The target is a MEKHLA domain-containing protein: MALVNKIWQTDLAVAQTQILARSLKHFTQRDLLPGDFPPPELAEKIFHAPFVIVSHGTEADPVLNFGNAAALALWEMSWAELTRTPSRLTAEAPDREERARLLAAVAARGFIDDYSGVRISKSGRRFRIARATVWNLLTEDGQPCGQAAMFREWELL

The starting design is a 63-residue minibinder: QFTVRELRIGIQFLNYFVDLEEDEDVTEEDIKEFKELFKKYAPDVSEEFKKSFFKELGLEDYL

Computed backbone of the complex, before any changes:
Amino acid sequence: MALVNKIWQTDLAVAQTQILARSLKHFTQRDLLPGDFPPPELAEKIFHAPFVIVSHGTEADPVLNFGNAAALALWEMSWAELTRTPSRLTAEAPDREERARLLAAVAARGFIDDYSGVRISKSGRRFRIARATVWNLLTEDGQPCGQAAMFREWELL
Amino acid sequence: QFTVRELRIGIQFLNYFVDLEEDEDVTEEDIKEFKELFKKYAPDVSEEFKKSFFKELGLEDYL
Repeated sequence: MALVNKIWQTDLAVAQTQILARSLKHFTQRDLLPGDFPPPELAEKIFHAPFVIVSHGTEADPVLNFGNAAALALWEMSWAELTRTPSRLTAEAPDREERARLLAAVAARGFIDDYSGVRISKSGRRFRIARATVWNLLTEDGQPCGQAAMFREWELL
Repeated sequence: QFTVRELRIGIQFLNYFVDLEEDEDVTEEDIKEFKELFKKYAPDVSEEFKKSFFKELGLEDYL
């Protein structure tokens, strides 16, 4: 059976999901999902959640390193395609005001709510995300390891 | 717990392996090349990480 069909069961996906959830709780005091789940169960629930969640690392041109099923469907990518895609290629450039708000909020608080912007799928479909949360990621021992975004609403353009 | 580097390297090699599986049957030569690349680019990951990662991919016999 191909590993891609159960990617959420991998130790790396489980570890990344723990980072996503712990970092969100740390910066925002909110949970990704209501309830308390063992790490493998949380990873499965996040992967199949109706909301979109993605993350990237800390390299100079950050590459996506996680996306759930909803993200794969929305961006029209396989997991392998998504996890080798630079984050900048999935979005239109934000306007200067919105970029400044993001940078200021992330620097001050480690997150921003109500973020919006236009994203671009592999086939060139444009969609506007709304009320997105963007937050910094920390490993369990507090080392910066990337940034994540989560949103529940989008509109095809 | 994975280090920042282990997370990054791990995702890159997981991506590579998944791509091999989706393309075609994974051959002995593919596995040999995978191991050589891992050895070359991930010499600094822990032995615990290496063993767990290869076991998860079904490659423990190639350690």

The site is largely helical. Binder helix 1 lies across target Leu3, Val4, Ile7, Leu12, Ile19 and Trp79 and makes polar contacts with Ala80, Thr83 and Arg84. Binder helix 3 meets target Leu3 and Thr10 to Leu12, while the binder's N-terminal loop reaches target Ala15 and Glu140. All structures and binding effects are computed, not measured.

## Mutant 1: L57Y

Binder Leu57, in helix 3, rests against target Leu3. When L57Y is introduced, the predicted complex is far weaker than the baseline, the best design so far. No reliable pose emerges; tyrosine may be too bulky here.

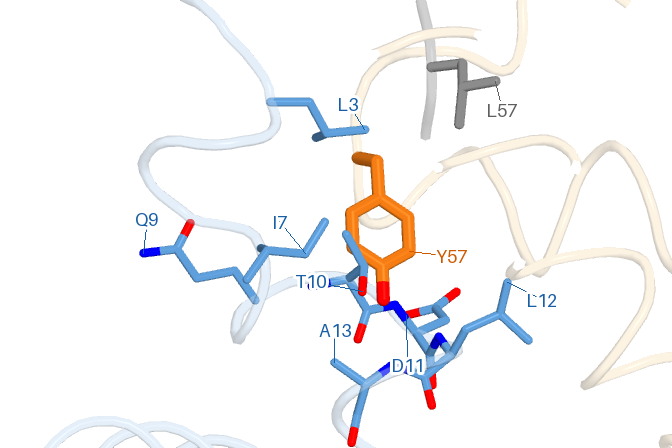
L57Y overlaid on the baseline pose near target Leu3, Ile7 and Leu12, with the old side chain gray, the new one orange and target residues blue. Only one of the repeated predictions is pictured each time, with dashes for its possible hydrogen bonds; a bond that most other predictions lack is treated as absent in the text.

## Mutant 2: V4L

Binder Val4, early in helix 1, contacts target Cys145. The V4L mutant's predicted affinity is much lower than the baseline's. Its placement is uncertain, but the longer side chain may fit poorly.

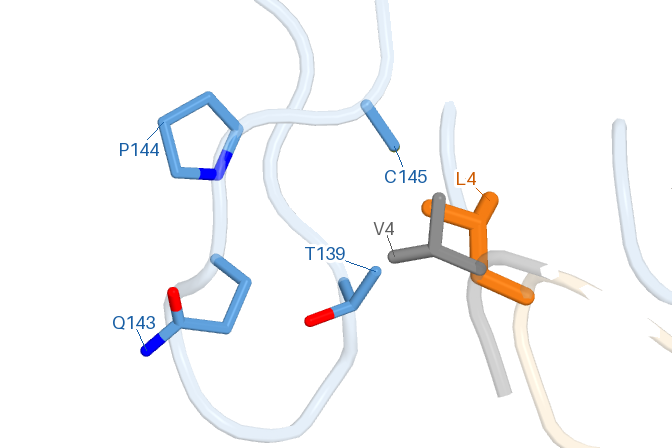
V4L beside target Thr139, Gln143, Pro144 and Cys145.

## Mutant 3: Q1D

Binder Gln1 lies against target Glu140. Following Q1D, the modelled complex shows severely impaired binding. No dependable structure results, though repulsion between the two carboxylates could contribute.

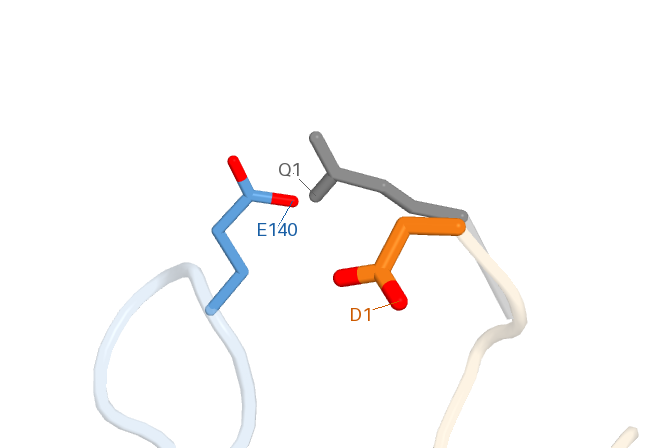
Q1D beside target Glu140.

## Mutant 4: N15Q and E22S

In helix 1, binder Asn15 hydrogen-bonds to target Thr83 and the Ala80 backbone, and binder Glu22 touches target Val4. With N15Q and E22S, the computed complex is far weaker. The pose is unresolved; glutamine might overreach the hydrogen-bond partners, but neither mutation is isolated.

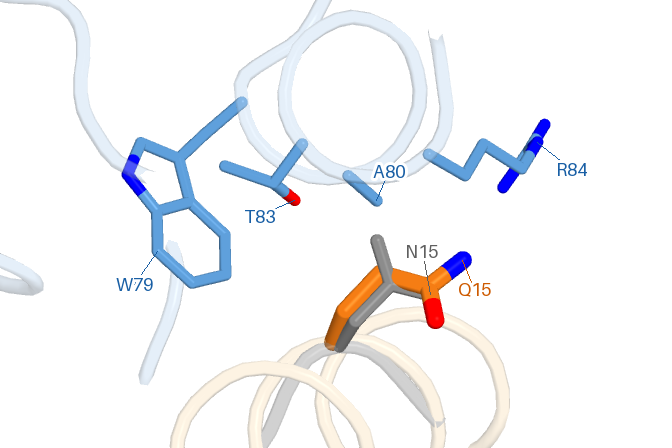
N15Q among target Trp79, Ala80, Thr83 and Arg84.

## Mutant 5: L14E

Binder Leu14, midway along helix 1, nestles among target Ile7, Thr10, Leu12 and Trp79. The expected affinity of L14E falls far below the baseline's. No clear pose forms, plausibly because burying a charge in this mostly nonpolar patch is costly.

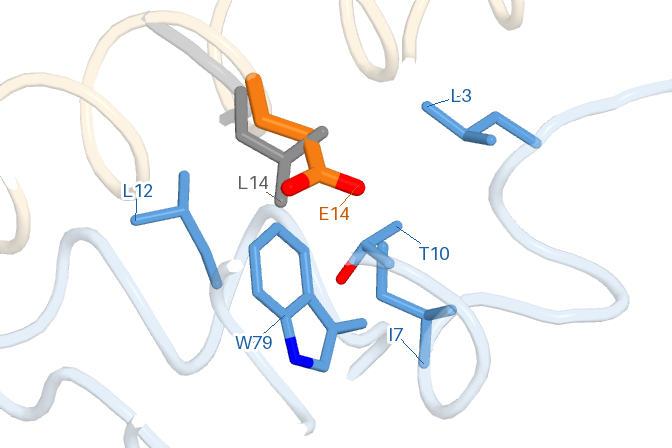
L14E overlaid on the baseline pose near target Ile7, Thr10, Leu12 and Trp79.

## Mutant 6: V4I and L14E

Binder Val4 meets target Cys145, and binder Leu14 occupies the patch around target Ile7. Following V4I and L14E, predicted binding is greatly impaired, with no settled pose. L14E alone suffices for such a loss, so little can be inferred about isoleucine.

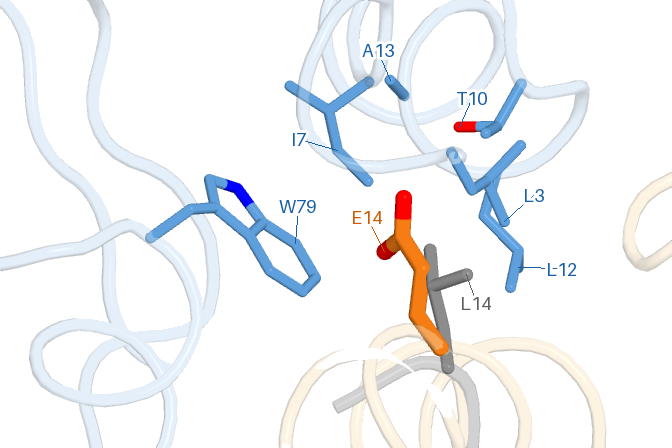
L14E superimposed on the baseline pose among target Leu3, Ile7, Leu12 and Trp79.

## Mutant 7: Q1E and E22Q

Binder Gln1 and Glu22 touch target Glu140 and Val4, respectively. When Q1E and E22Q are introduced, the modelled complex is much weaker and its geometry uncertain. An acid near Glu140 echoes Q1D, although E22Q may also matter.

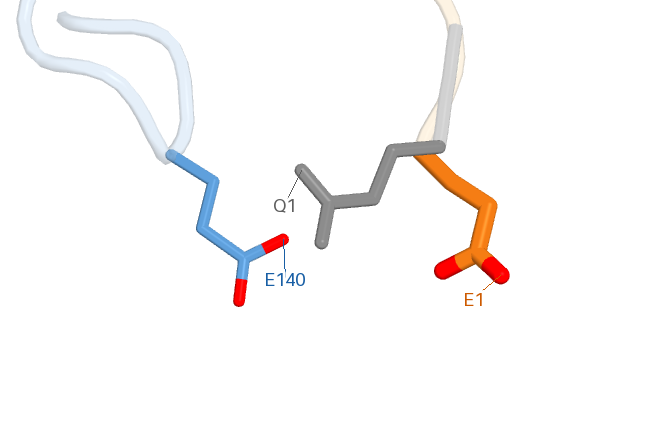
Q1E beside target Glu140.

## Mutant 8: E22T and F49E

Binder Glu22 contacts target Val4, while Phe49 in binder helix 3 grazes target Leu12. With E22T and F49E, computed affinity is far below the baseline's. The binder cannot be placed reliably; exchanging an aromatic ring for a charge might disturb its own packing, but the effects are inseparable.

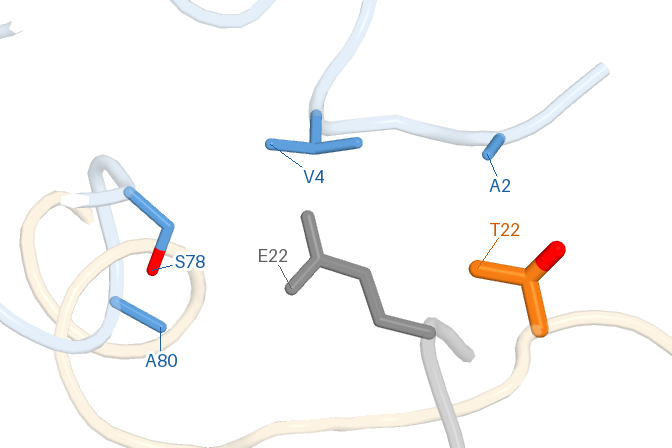
E22T overlaid on the baseline pose near target Ala2, Val4, Ser78 and Ala80.

## Mutant 9: F17M

Binder Phe17, in helix 1, leans on target Leu3. Following F17M, predicted binding is strongly impaired. Methionine retains that contact and binder Val18 joins it, but binder Leu14 loses target Ile7. The rigid ring may support neighboring packing better than a flexible chain.

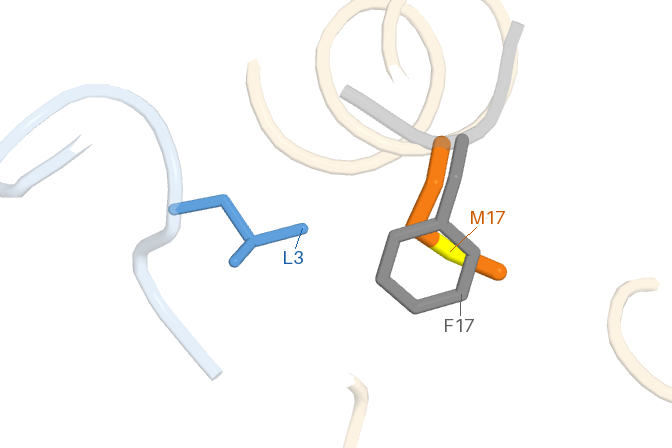
F17M beside target Leu3.

## Mutant 10: E6L and F53I

Target Leu12 is brushed by binder Glu6 in helix 1 and contacted more fully by Phe53 in helix 3. When E6L and F53I are introduced, the predicted complex is far weaker. Without a trustworthy pose, lost aromatic packing is only one possible cause.

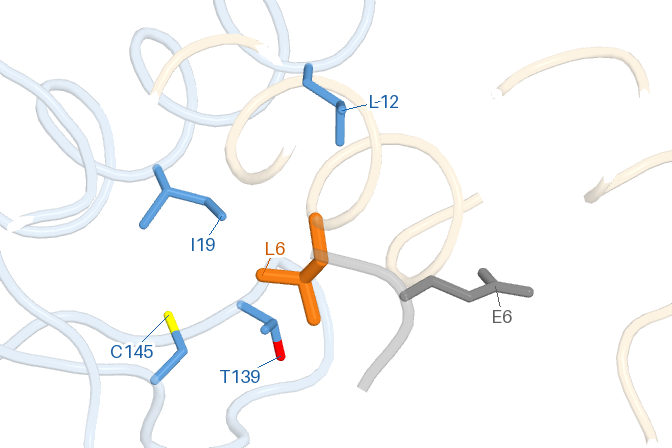
E6L overlaid on the baseline pose near target Leu12, Ile19, Thr139 and Cys145.

## Mutant 11: F2Y and I11F

Binder loop residue Phe2 covers target Asp11, Leu12 and Ala15; binder Ile11, in helix 1, meets target Asn65 and Trp79. With F2Y and I11F, predicted affinity is higher, and this mutant becomes the baseline.

Tyr2 keeps the same partners, while Phe11 contacts target Leu12, Gln16 and Asn65. Binder Asn15 trades its hydrogen bond to the target Ala80 backbone for one to Trp79. Binder Leu7 gains target Cys145, and binder Leu14 loses target Thr10 and Trp79. The larger Phe11 may fill the interface better, although neither mutation is tested alone.

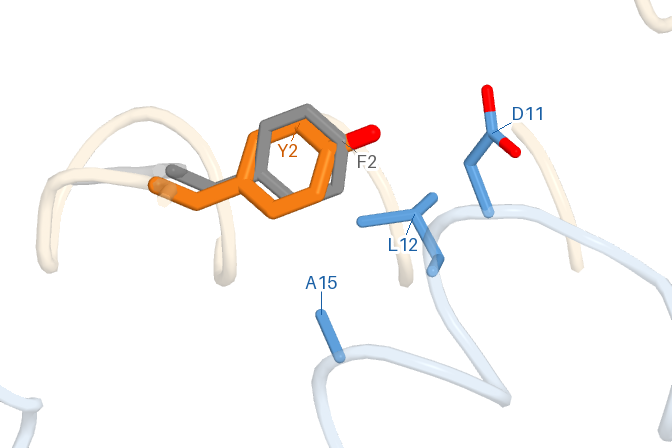
F2Y beside target Asp11, Leu12 and Ala15.

## Mutant 12: Q1R and E6K

Binder Gln1 still touches target Glu140, while binder Glu6 has no stable target partner. Following Q1R and E6K, modelled binding is severely impaired. Positive charge might seem suited to Glu140, but no convincing pose emerges and the loss is unexplained.

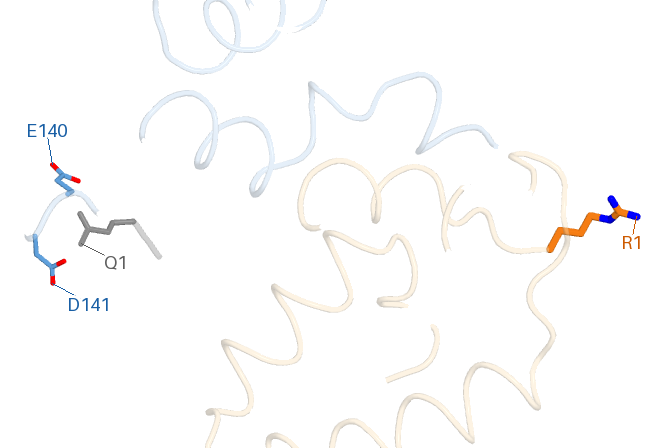
Q1R overlaid on the baseline pose near target Glu140 and Asp141.

## Mutant 13: E56K

Binder Glu56, in helix 3, contacts target Thr10 and Asp11, hydrogen-bonding to the Asp11 backbone despite their like charges. When E56K is introduced, the computed complex is far weaker, with no defined pose. The backbone bond, which lysine's side chain cannot accept, probably outweighs the repulsion.

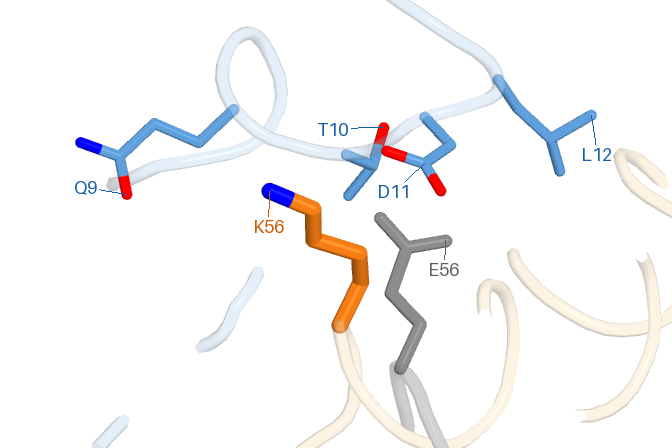
E56K beside target Gln9, Thr10, Asp11 and Leu12.

## Mutant 14: V18S and E21D

In helix 1, binder Val18 contacts target Val4 and Trp79, and binder Glu21 contacts target Leu3. With V18S and E21D, expected affinity is much lower than the baseline's. Ser18 only skims the target and Asp21 has no lasting contact. Binder Asn15 shifts its hydrogen bonding from target Trp79 to Ala80 and Thr83. Reduced packing at both mutated positions is a likely cause.

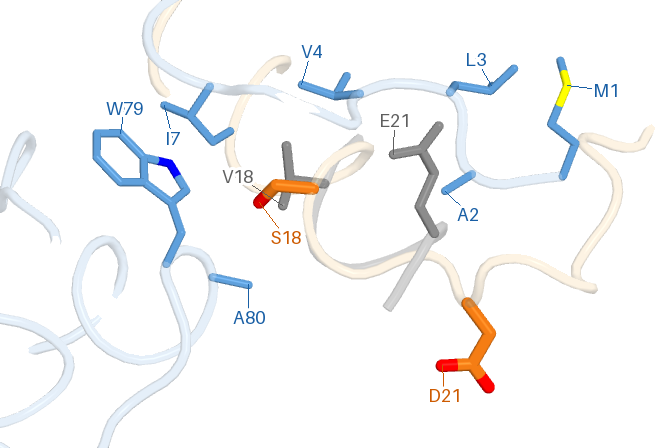
V18S and E21D near target Leu3, Val4, Ile7 and Trp79.

## Mutant 15: V18L

Binder Val18 sits against target Val4 and Trp79. Following V18L, predicted binding is impaired. Leucine keeps both partners and adds target Leu3 and Ile7, but binder Asn15 loses its packing against Trp79. This space seems to suit a compact nonpolar residue.

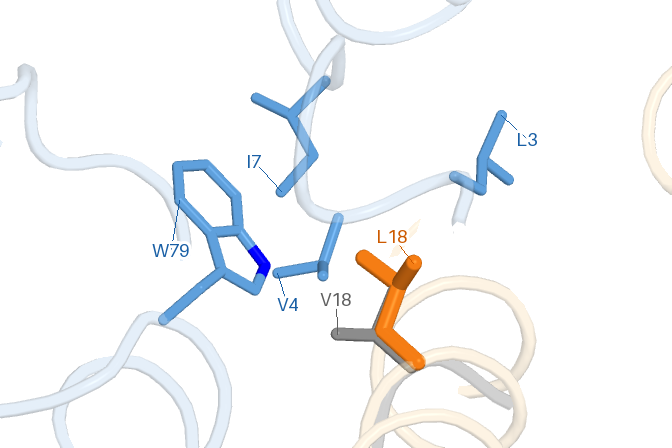
V18L among target Leu3, Val4, Ile7 and Trp79.

## Mutant 16: D19E and S52Y

Binder Asp19, in helix 1, touches target Ala80 and forms a salt bridge with Arg84; Ser52, in binder helix 3, now only grazes target Asp11. When D19E and S52Y are introduced, the modelled complex is far weaker and poorly defined. Either the longer acid or the bulky ring could be responsible.

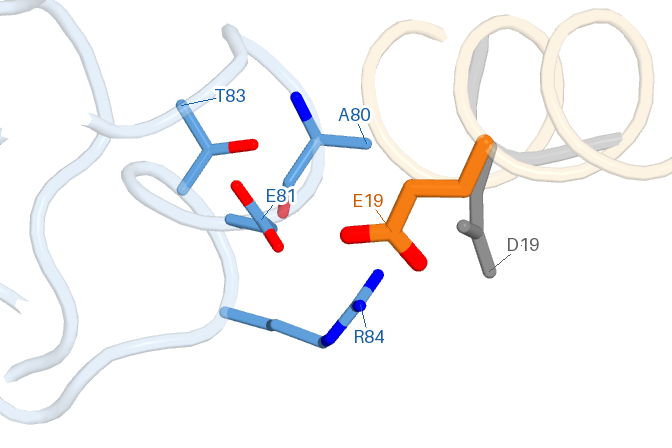
D19E overlaid on the baseline pose near target Ala80, Glu81, Thr83 and Arg84.

## Mutant 17: Q1R and E21L

Binder Gln1 and Glu21 contact target Glu140 and Leu3, respectively. With Q1R and E21L, computed affinity is lower than the baseline's. Arg1 scarcely reaches Glu140, Leu21 merely brushes target Val4, and binder Val18 exchanges target Val4 for Ile7. Looser packing may explain the loss, and opposite charge at position 1 does not appear to secure a contact.

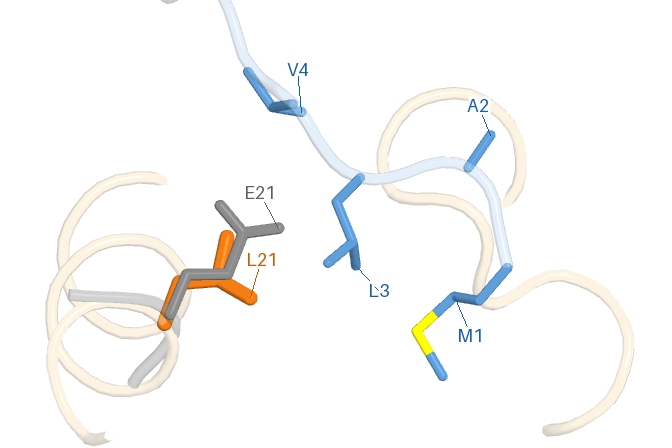
E21L near target Met1, Ala2, Leu3 and Val4.

## Mutant 18: D19Y

Binder Asp19 lies against target Ala80 and pairs with the charge of Arg84. Following D19Y, predicted binding improves, making this the new baseline. Tyr19 rests against Arg84, and binder Asn15 gains a hydrogen bond to the target Asn65 backbone. A broad ring against arginine, together with that bond, may more than repay the lost salt bridge.

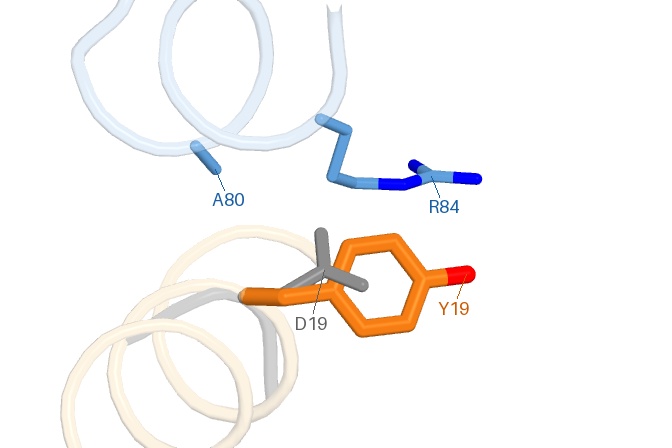
D19Y beside target Ala80 and Arg84.

## Mutant 19: L7M and E56R

Binder Leu7, in helix 1, contacts target Ile19 and Cys145, while binder Glu56 bonds to the target Asp11 backbone. When L7M and E56R are introduced, the predicted complex is much weaker, without a reliable pose. As with E56K, losing the hydrogen-bond acceptor is a plausible cause, though methionine may contribute.

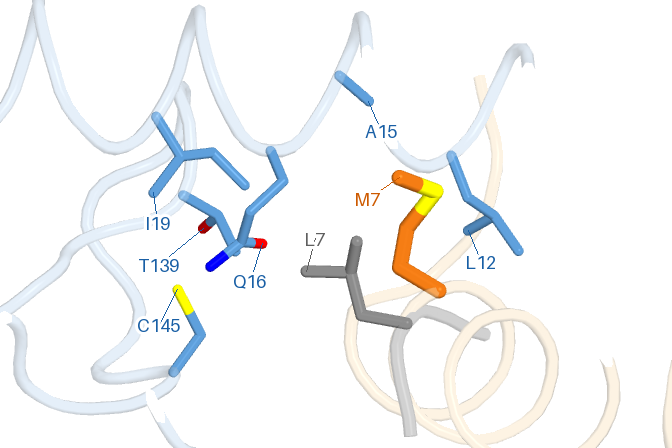
L7M overlaid on the baseline pose near target Leu12, Gln16, Ile19 and Cys145.

## Final design and target preferences

The best design carries F2Y, I11F and D19Y and is predicted to bind far better than the start: QYTVRELRIGFQFLNYFVYLEEDEDVTEEDIKEFKELFKKYAPDVSEEFKKSFFKELGLEDYL

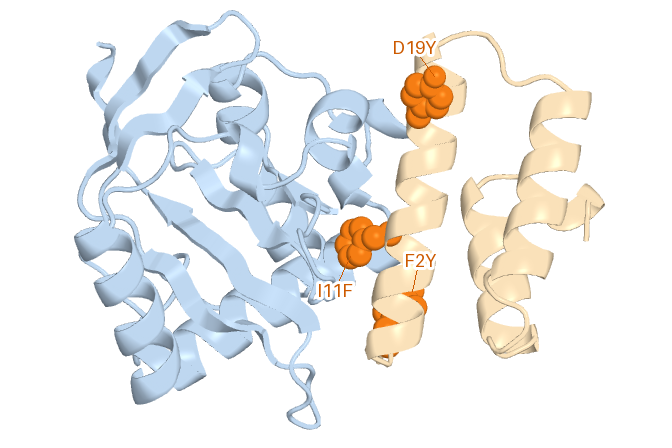
The final complex, with the target pale blue, the binder pale orange and the side chains changed by F2Y, I11F and D19Y as orange spheres.

The predictions favor a largely nonpolar face on binder helix 1: Leu7 against target Ile19 and Cys145, Leu14 against target Leu3, Ile7 and Leu12, aromatic Phe17 against target Leu3, and compact Val18 against target Val4 and Trp79. They also favor binder Tyr2 and Phe11, as a pair, around target Leu12, and binder Tyr19 against target Arg84. Hydrogen bonds come from binder Asn15 to target Asn65 and Trp79, binder Glu22 to target Ser78, and binder Glu21 and Glu56 to the backbones of target Leu3 and Asp11, respectively.

On the binder, the predictions disfavor an acid at position 1 or 14, a positive charge at 56, methionine at 17, and the larger side chains tried at 4, 18 and 57. Close fit and backbone hydrogen bonds appear to be better guides for this target than simply matching opposite charges.